A nanobody against holo-[acyl-carrier-protein] synthase

The target is holo-[acyl-carrier-protein] synthase from Actinomycetota, the enzyme that attaches a phosphopantetheine arm to acyl carrier protein. Every structure and binding outcome here is computed rather than measured.

Target sequence: MIRGIGVDAVDIERFRTSLGRTPSMRGRLFTEQELADVAEQVDQVRSLAARFAAREAVMKAMGLGLGAFGFHEVWVSRSTSGAPLLHVTGRAAELAVDRGITSWHLSLTHTDLVAIAYVVAE

Starting nanobody: EVQLVESGGGLVQPGGSLRLSCAASGFTDGFIYTAWFRQAPGKEREGVSGISVFSGSTYYADSVKGRFTISSDNAKNTVYLQMNSLRPEDTAVYYCARTPNIGTSLVNPDAWDYWGKGTLVTVSS

In silico complex, binder last:
Amino acid sequence: MIRGIGVDAVDIERFRTSLGRTPSMRGRLFTEQELADVAEQVDQVRSLAARFAAREAVMKAMGLGLGAFGFHEVWVSRSTSGAPLLHVTGRAAELAVDRGITSWHLSLTHTDLVAIAYVVAE
Amino acid sequence: EVQLVESGGGLVQPGGSLRLSCAASGFTDGFIYTAWFRQAPGKEREGVSGISVFSGSTYYADSVKGRFTISSDNAKNTVYLQMNSLRPEDTAVYYCARTPNIGTSLVNPDAWDYWGKGTLVTVSS
Repeated sequence: MIRGIGVDAVDIERFRTSLGRTPSMRGRLFTEQELADVAEQVDQVRSLAARFAAREAVMKAMGLGLGAFGFHEVWVSRSTSGAPLLHVTGRAAELAVDRGITSWHLSLTHTDLVAIAYVVAE
Repeated sequence: EVQLVESGGGLVQPGGSLRLSCAASGFTDGFIYTAWFRQAPGKEREGVSGISVFSGSTYYADSVKGRFTISSDNAKNTVYLQMNSLRPEDTAVYYCARTPNIGTSLVNPDAWDYWGKGTLVTVSS
């Protein structure tokens, strides 16, 4: 039973400008694992924007107001096939349990301009 | 010195429209969210709408969904609240707020670090 759906879109150049203005923001928004996962990419910003969008999409899927949990409590990893996997921990996990959510599904995509995350909570 | 300045408040009849502006200056640290709060006489300050600086994602209190639209112009470092179909219960002082913190909430004004001085919106016939 679908408990929620969330979608978020991030303007990649807006995101790049925002990160460039505040270098410490990378560590504030993303886990060390996420930063490591994108470290070898020529342009990391597209992948980071998609991971930010994933957090926003999780908030929307749970029907939560903005900023209901810490950004390190939700993160994205890669499966062995390269598919993105969503991890929900801490307070975010507690909120999910309270809402009857037992599993998460994630899809990410981007163009040159926009990164998009789709999240389904079951 | 960090500063948030609201403008665009005023007196309007029910069913009318207003656009509020929140101009930010002096902010050197990154911010994720800017939000509008309001406080009616005799009531606690309540969250109205928020927007993410990084994604442009928008958030609305149920009482204003479909009537209010939040937007931003990052080049001008300004956030707008377009208020349509105004009702007498929308009468309040409207404040914009920012926080550098992660994990904040529209339902908890104490989680927001920087506030403007407010702009009065009065909706009456």

The site combines a strand (D8 to D11), helical surfaces bearing F15, M25, L29, F52 and F71, and a loop around L66. Charged residues, including R14, R21, R28, E56 and K60, lie among these nonpolar ones. Numbering is sequential along each chain, not an antibody scheme. Each trial alters the template, meaning the best design so far.

The first trial is Y33F/S57A, and predicted recognition of the target is poorer. In the template, Y33 in CDR1 hydrogen-bonds to the target's E56 and rests against L66 and F71, while S57 in CDR2 hydrogen-bonds to the target's D8. Both substitutions remove a hydroxyl that serves an acidic partner, a plausible cost, though the variant has no reliable pose to confirm it.

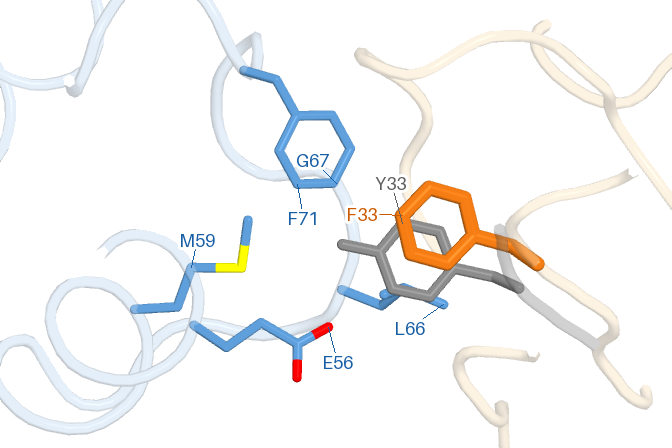
Y33F near the target's E56, L66 and F71, with the old side chain gray, the new one orange and target residues blue. Here and below, any dashes link polar atoms that lie close in one sampled model; some don't hold up in repeat predictions, and the text doesn't count them.

Relative to the template, T28R/S55F greatly weakens the predicted association. The binder's T28, in CDR1, has no consistent contact, but S55 in CDR2 sits against the target's V10 and F52. A phenyl ring may be too bulky there, although the pose is uncertain and the arginine could contribute.

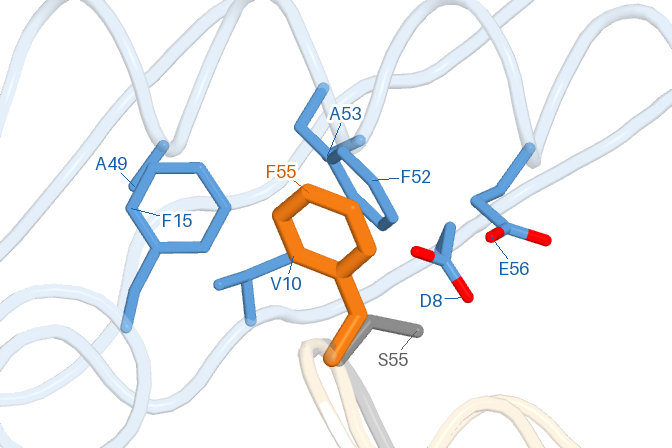
S55F laid onto the earlier design's pose, near the target's D8, V10, F52 and E56.

Y33P, on its own, strongly destabilizes the modelled complex, and no dependable pose emerges. Proline offers neither the hydroxyl that reaches the target's E56 nor the aromatic ring that meets L66 and F71. It also restricts the backbone, so it may distort CDR1.

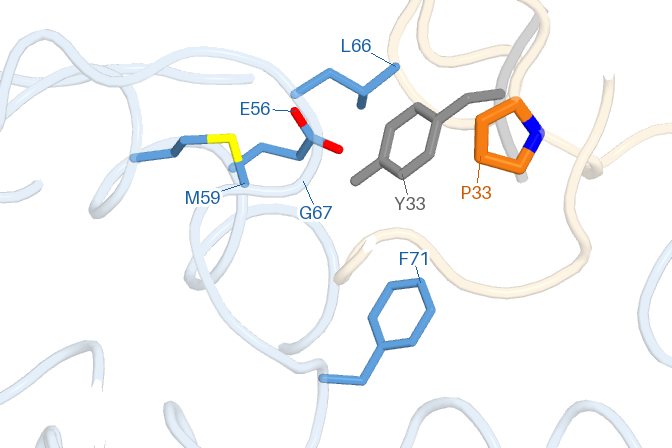
Y33P near the target's E56, L66 and F71.

In the S55D/L106M variant, predicted recognition is much poorer. The binder's L106, in CDR3, only grazes the target's L66. Aspartate at 55 would put a negative charge beside the target's nonpolar V10 and F52 and near its acidic D8 and E56. That seems the likelier problem, but the variant cannot be placed with confidence.

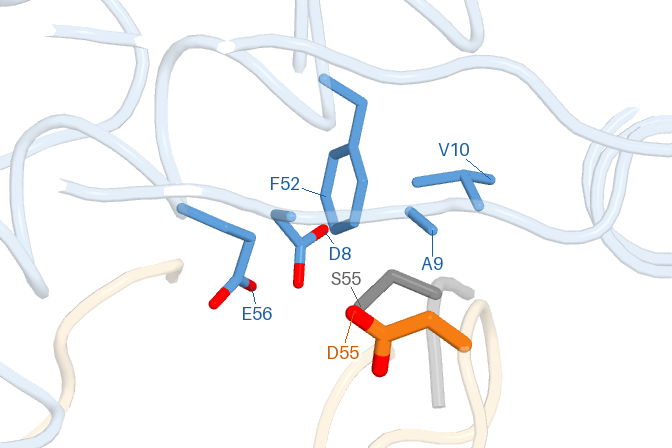
S55D near the target's D8, V10, F52 and E56.

Y33N/S55V greatly weakens the computed association, again leaving the pose unresolved. Asparagine is probably too short to replace tyrosine against the target's E56, L66 and F71. Valine might seem suited to the target's V10 and F52, but it is branched and lacks serine's hydroxyl. Either change could be responsible.

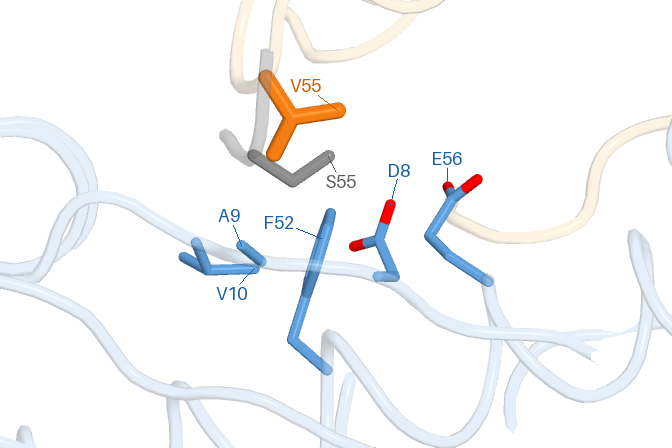
S55V near the target's D8, V10, F52 and E56.

Y33G/Y59F destabilizes the predicted complex. Like Y33, the binder's Y59 in CDR2 hydrogen-bonds to the target's E56 and leans on L66. The pair removes both hydroxyls, along with the entire side chain at 33. With no trustworthy pose, their effects cannot be separated.

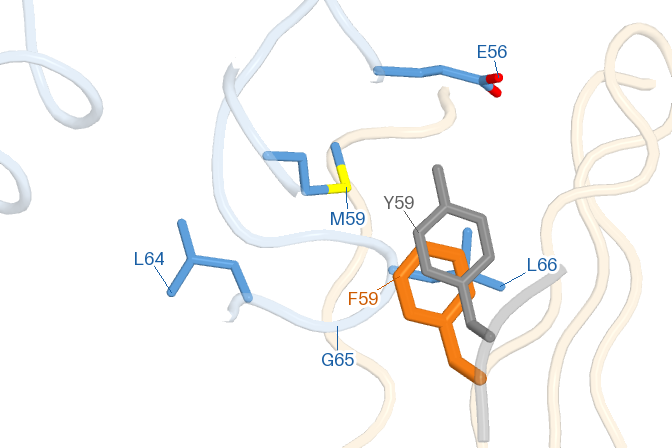
Y59F near the target's E56, M59 and L66.

With V53L/P100T, predicted recognition is better, and this variant becomes the template. L53 in CDR2 keeps the backbone hydrogen bond to the target's R14. T100 in CDR3 keeps proline's backbone bond to the target's R28 and adds a side-chain bond that proline cannot make, which may explain the gain, though neither substitution is tested alone. Elsewhere, the binder's S57 gains a bond to the target's K60, while S72 loses its bond to R14.

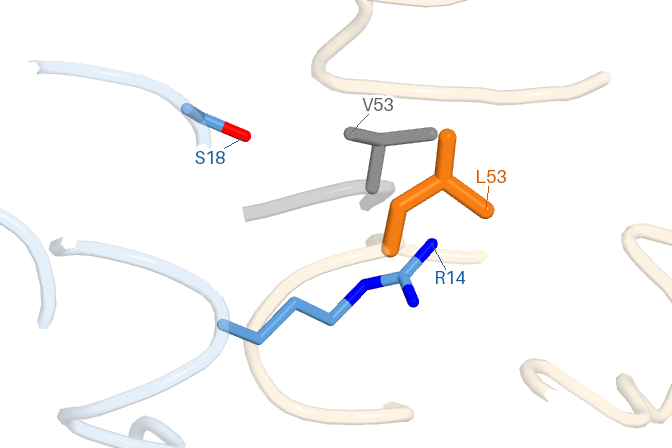
V53L near the target's R14 and S18.

Relative to this template, F54Q weakens the predicted association. F54 in CDR2 lies against the target's R14, F15, S18, M25 and F52, and its backbone pairs with that of D11. Glutamine still touches F15 and F52 and hydrogen-bonds to S18, but the D11 pairing disappears, as does the binder's L53 bond to R14. A polar amide seems a poor trade in this largely greasy pocket.

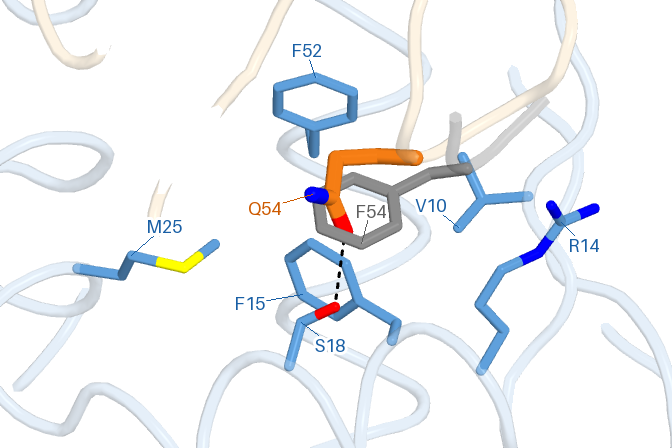
F54Q near the target's R14, F15, S18, M25 and F52.

F54A/Y59F destabilizes the modelled complex. Alanine retains only the contact with the target's F15, and the binder's D29 loses a salt bridge to the target's R21. The binder's F59 meets the target's M59, K60 and L66, where tyrosine met G65 and L66. Since that ring stays engaged, the depleted pocket around 54 is the more likely cause.

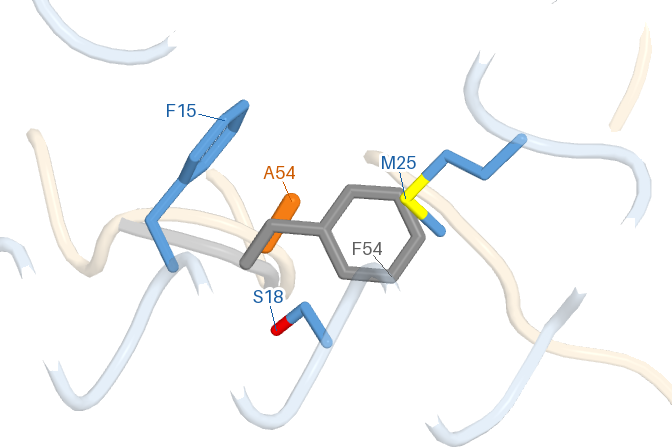
F54A near the target's F15, S18 and M25, with the old binder laid onto the new pose.

In the G50L/L53V variant, predicted recognition is better, and both substitutions carry forward. Glycine at 50, in CDR2, hardly reaches the target's L66, whereas leucine sits against it, apparently taking over a contact that Y33 gives up. The restored V53 keeps the backbone bond to the target's R14 and also nestles against it, and the binder's I32 picks up the target's L29. Added nonpolar contact may account for the gain, with the credit shared.

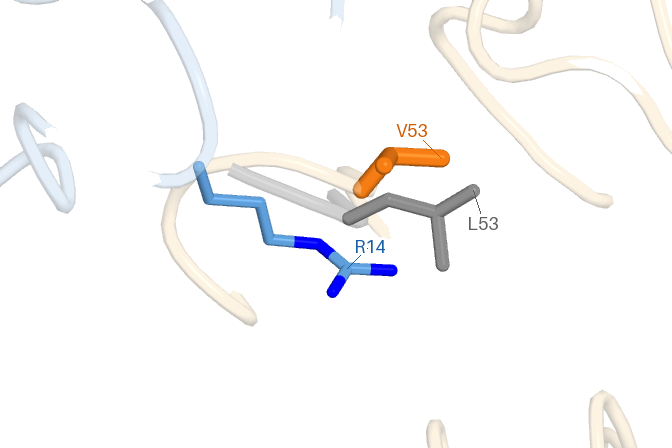
L53V beside the target's R14.

Relative to the template, S52N/S105T greatly weakens the predicted association. The binder's N52, in CDR2, preserves serine's hydrogen bond to the target's E56 and also touches the target's F52, while position 105 in CDR3 remains peripheral. Nearby, however, the binder's F54 loses its backbone pairing with D11 and its contact with R14, gaining the target's L19 and L29. The larger asparagine may be nudging CDR2 off the strand.

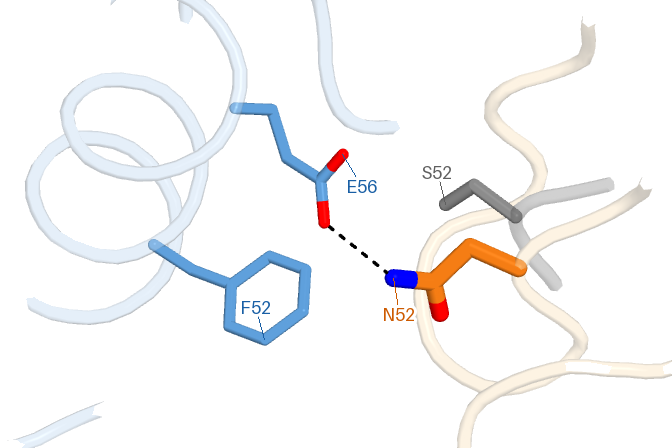
S52N near the target's F52 and E56.

Y59F alone stabilizes the predicted complex and joins the template. By this stage, the binder's Y59 rests on the target's M59 and no longer bonds to E56. Phenylalanine keeps that contact and adds the target's K60, although the binder's S55 loses a bond to D8. A hydroxyl without a partner is apparently dispensable, which suggests that the earlier Y59F pairs suffered from their other substitution or their different setting.

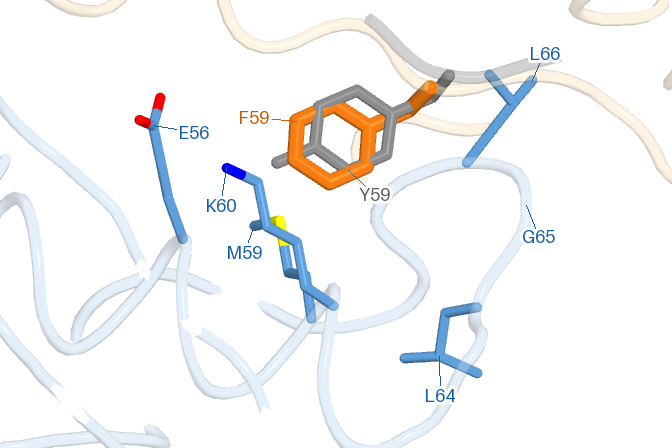
Y59F near the target's E56, M59, K60 and L66.

In the T104V variant, predicted recognition is essentially intact, and the template stays as it is. This CDR3 threonine only brushes the target's F69, and the similarly shaped valine only brushes G70. The binder's F54 gains a contact with the target's V10, to no evident benefit.

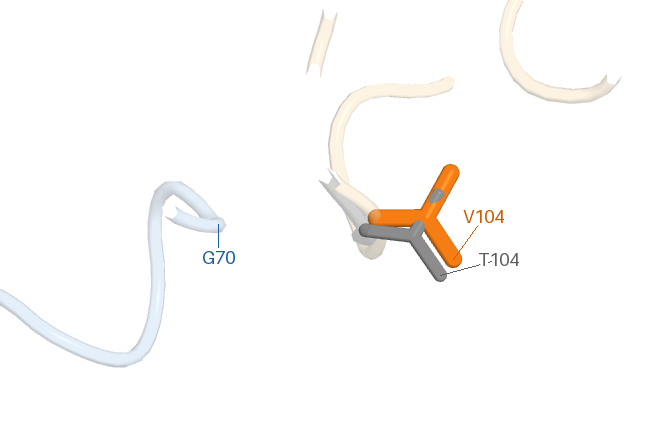
T104V near the target's G70.

F54V/G103V greatly weakens the computed association. V54 keeps only the target's F15 and S18 and loses the D11 backbone pairing. V103 in CDR3 touches the target's F69, where glycine had no steady contact. The pose shifts, with the binder's F59 leaving the target's K60 and I102 leaving L29. Either the smaller side chain at 54 or the lost flexibility at 103 could drive this.

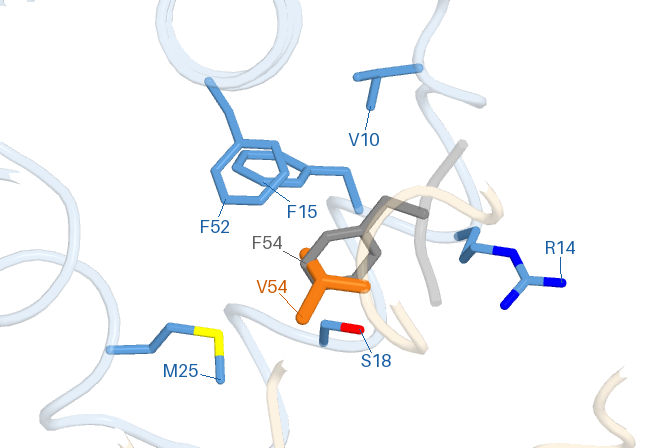
F54V near the target's F15, S18, M25 and F52.

V53L/F54V stabilizes the predicted complex and becomes the template. This time V54 keeps the backbone pairing with the target's D11 and settles against V10, R14 and F52. L53 loses the bond to R14 and scarcely touches it, but in CDR1 the backbones of F27 and D29 gain hydrogen bonds to the target's R21. Valine at 54 can evidently work, so the previous result probably reflects G103V, a need for leucine at 53, or both.

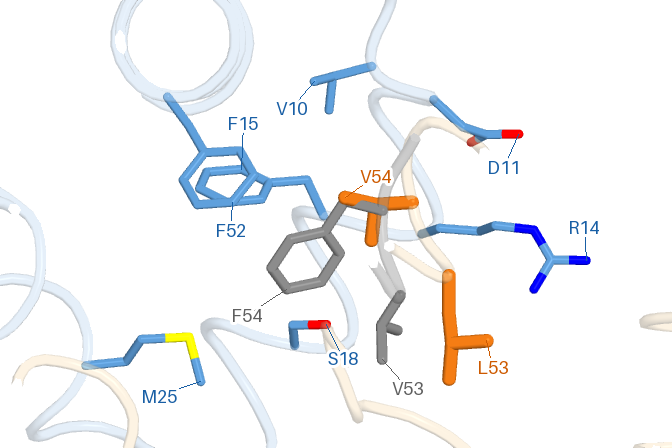
V53L/F54V near the target's V10, D11, R14 and F52.

In the S57Y/V107I variant, predicted recognition is poorer, and the template is kept. The binder's S57 hydrogen-bonds to the target's D8 and K60. Tyrosine gives up both bonds to lie along E56, M59 and K60 and bond to the backbone of L64, while the binder's F59 slips off the target's M59. In CDR3, I107 barely reaches the target's L66, which valine contacted well. Both larger side chains seem to fit less well.

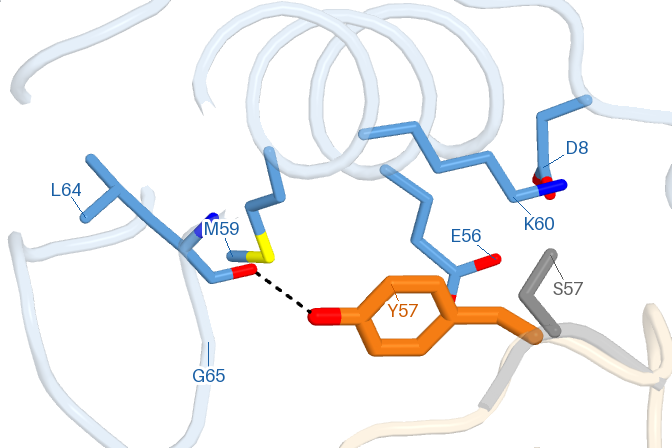
S57Y near the target's D8, E56, M59, K60 and L64.

The best design overall comes from the V53L/F54V trial and differs from the start by G50L/V53L/F54V/Y59F/P100T. It is predicted to bind far better, with a confidently modelled interface.

Final nanobody: EVQLVESGGGLVQPGGSLRLSCAASGFTDGFIYTAWFRQAPGKEREGVSLISLVSGSTFYADSVKGRFTISSDNAKNTVYLQMNSLRPEDTAVYYCARTTNIGTSLVNPDAWDYWGKGTLVTVSS

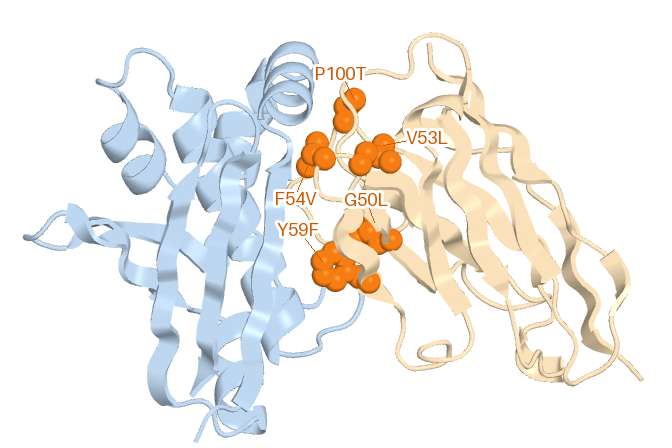
The final complex, with the target pale blue, the binder pale orange and side chains that differ from the start as orange spheres.

The predictions favor a binder that covers this target's nonpolar patches while supplying partners for the charges between them. Tyrosine at binder position 33 does both, meeting the target's F52 and F71 and bonding to E56. Small serines at 52, 55 and 57 serve the target's E56, D8 and K60. Threonine at 100 and asparagine at 101 engage its R28, and the CDR1 backbone holds its R21.

For nonpolar contact, the predictions favor the binder's I32 and I102 around the target's M25, L50 and V107 against its L66, and phenylalanine at 59 against its M59. Position 54 suits a hydrophobic residue that preserves backbone pairing with the target's D11, either phenylalanine or, alongside L53, valine.

The changes to avoid are replacing Y33, enlarging or charging the CDR2 serines, putting glutamine or alanine at 54, and combining valines at 54 and 103. Most of these warnings come from paired substitutions, so they apply most firmly to the combinations tried.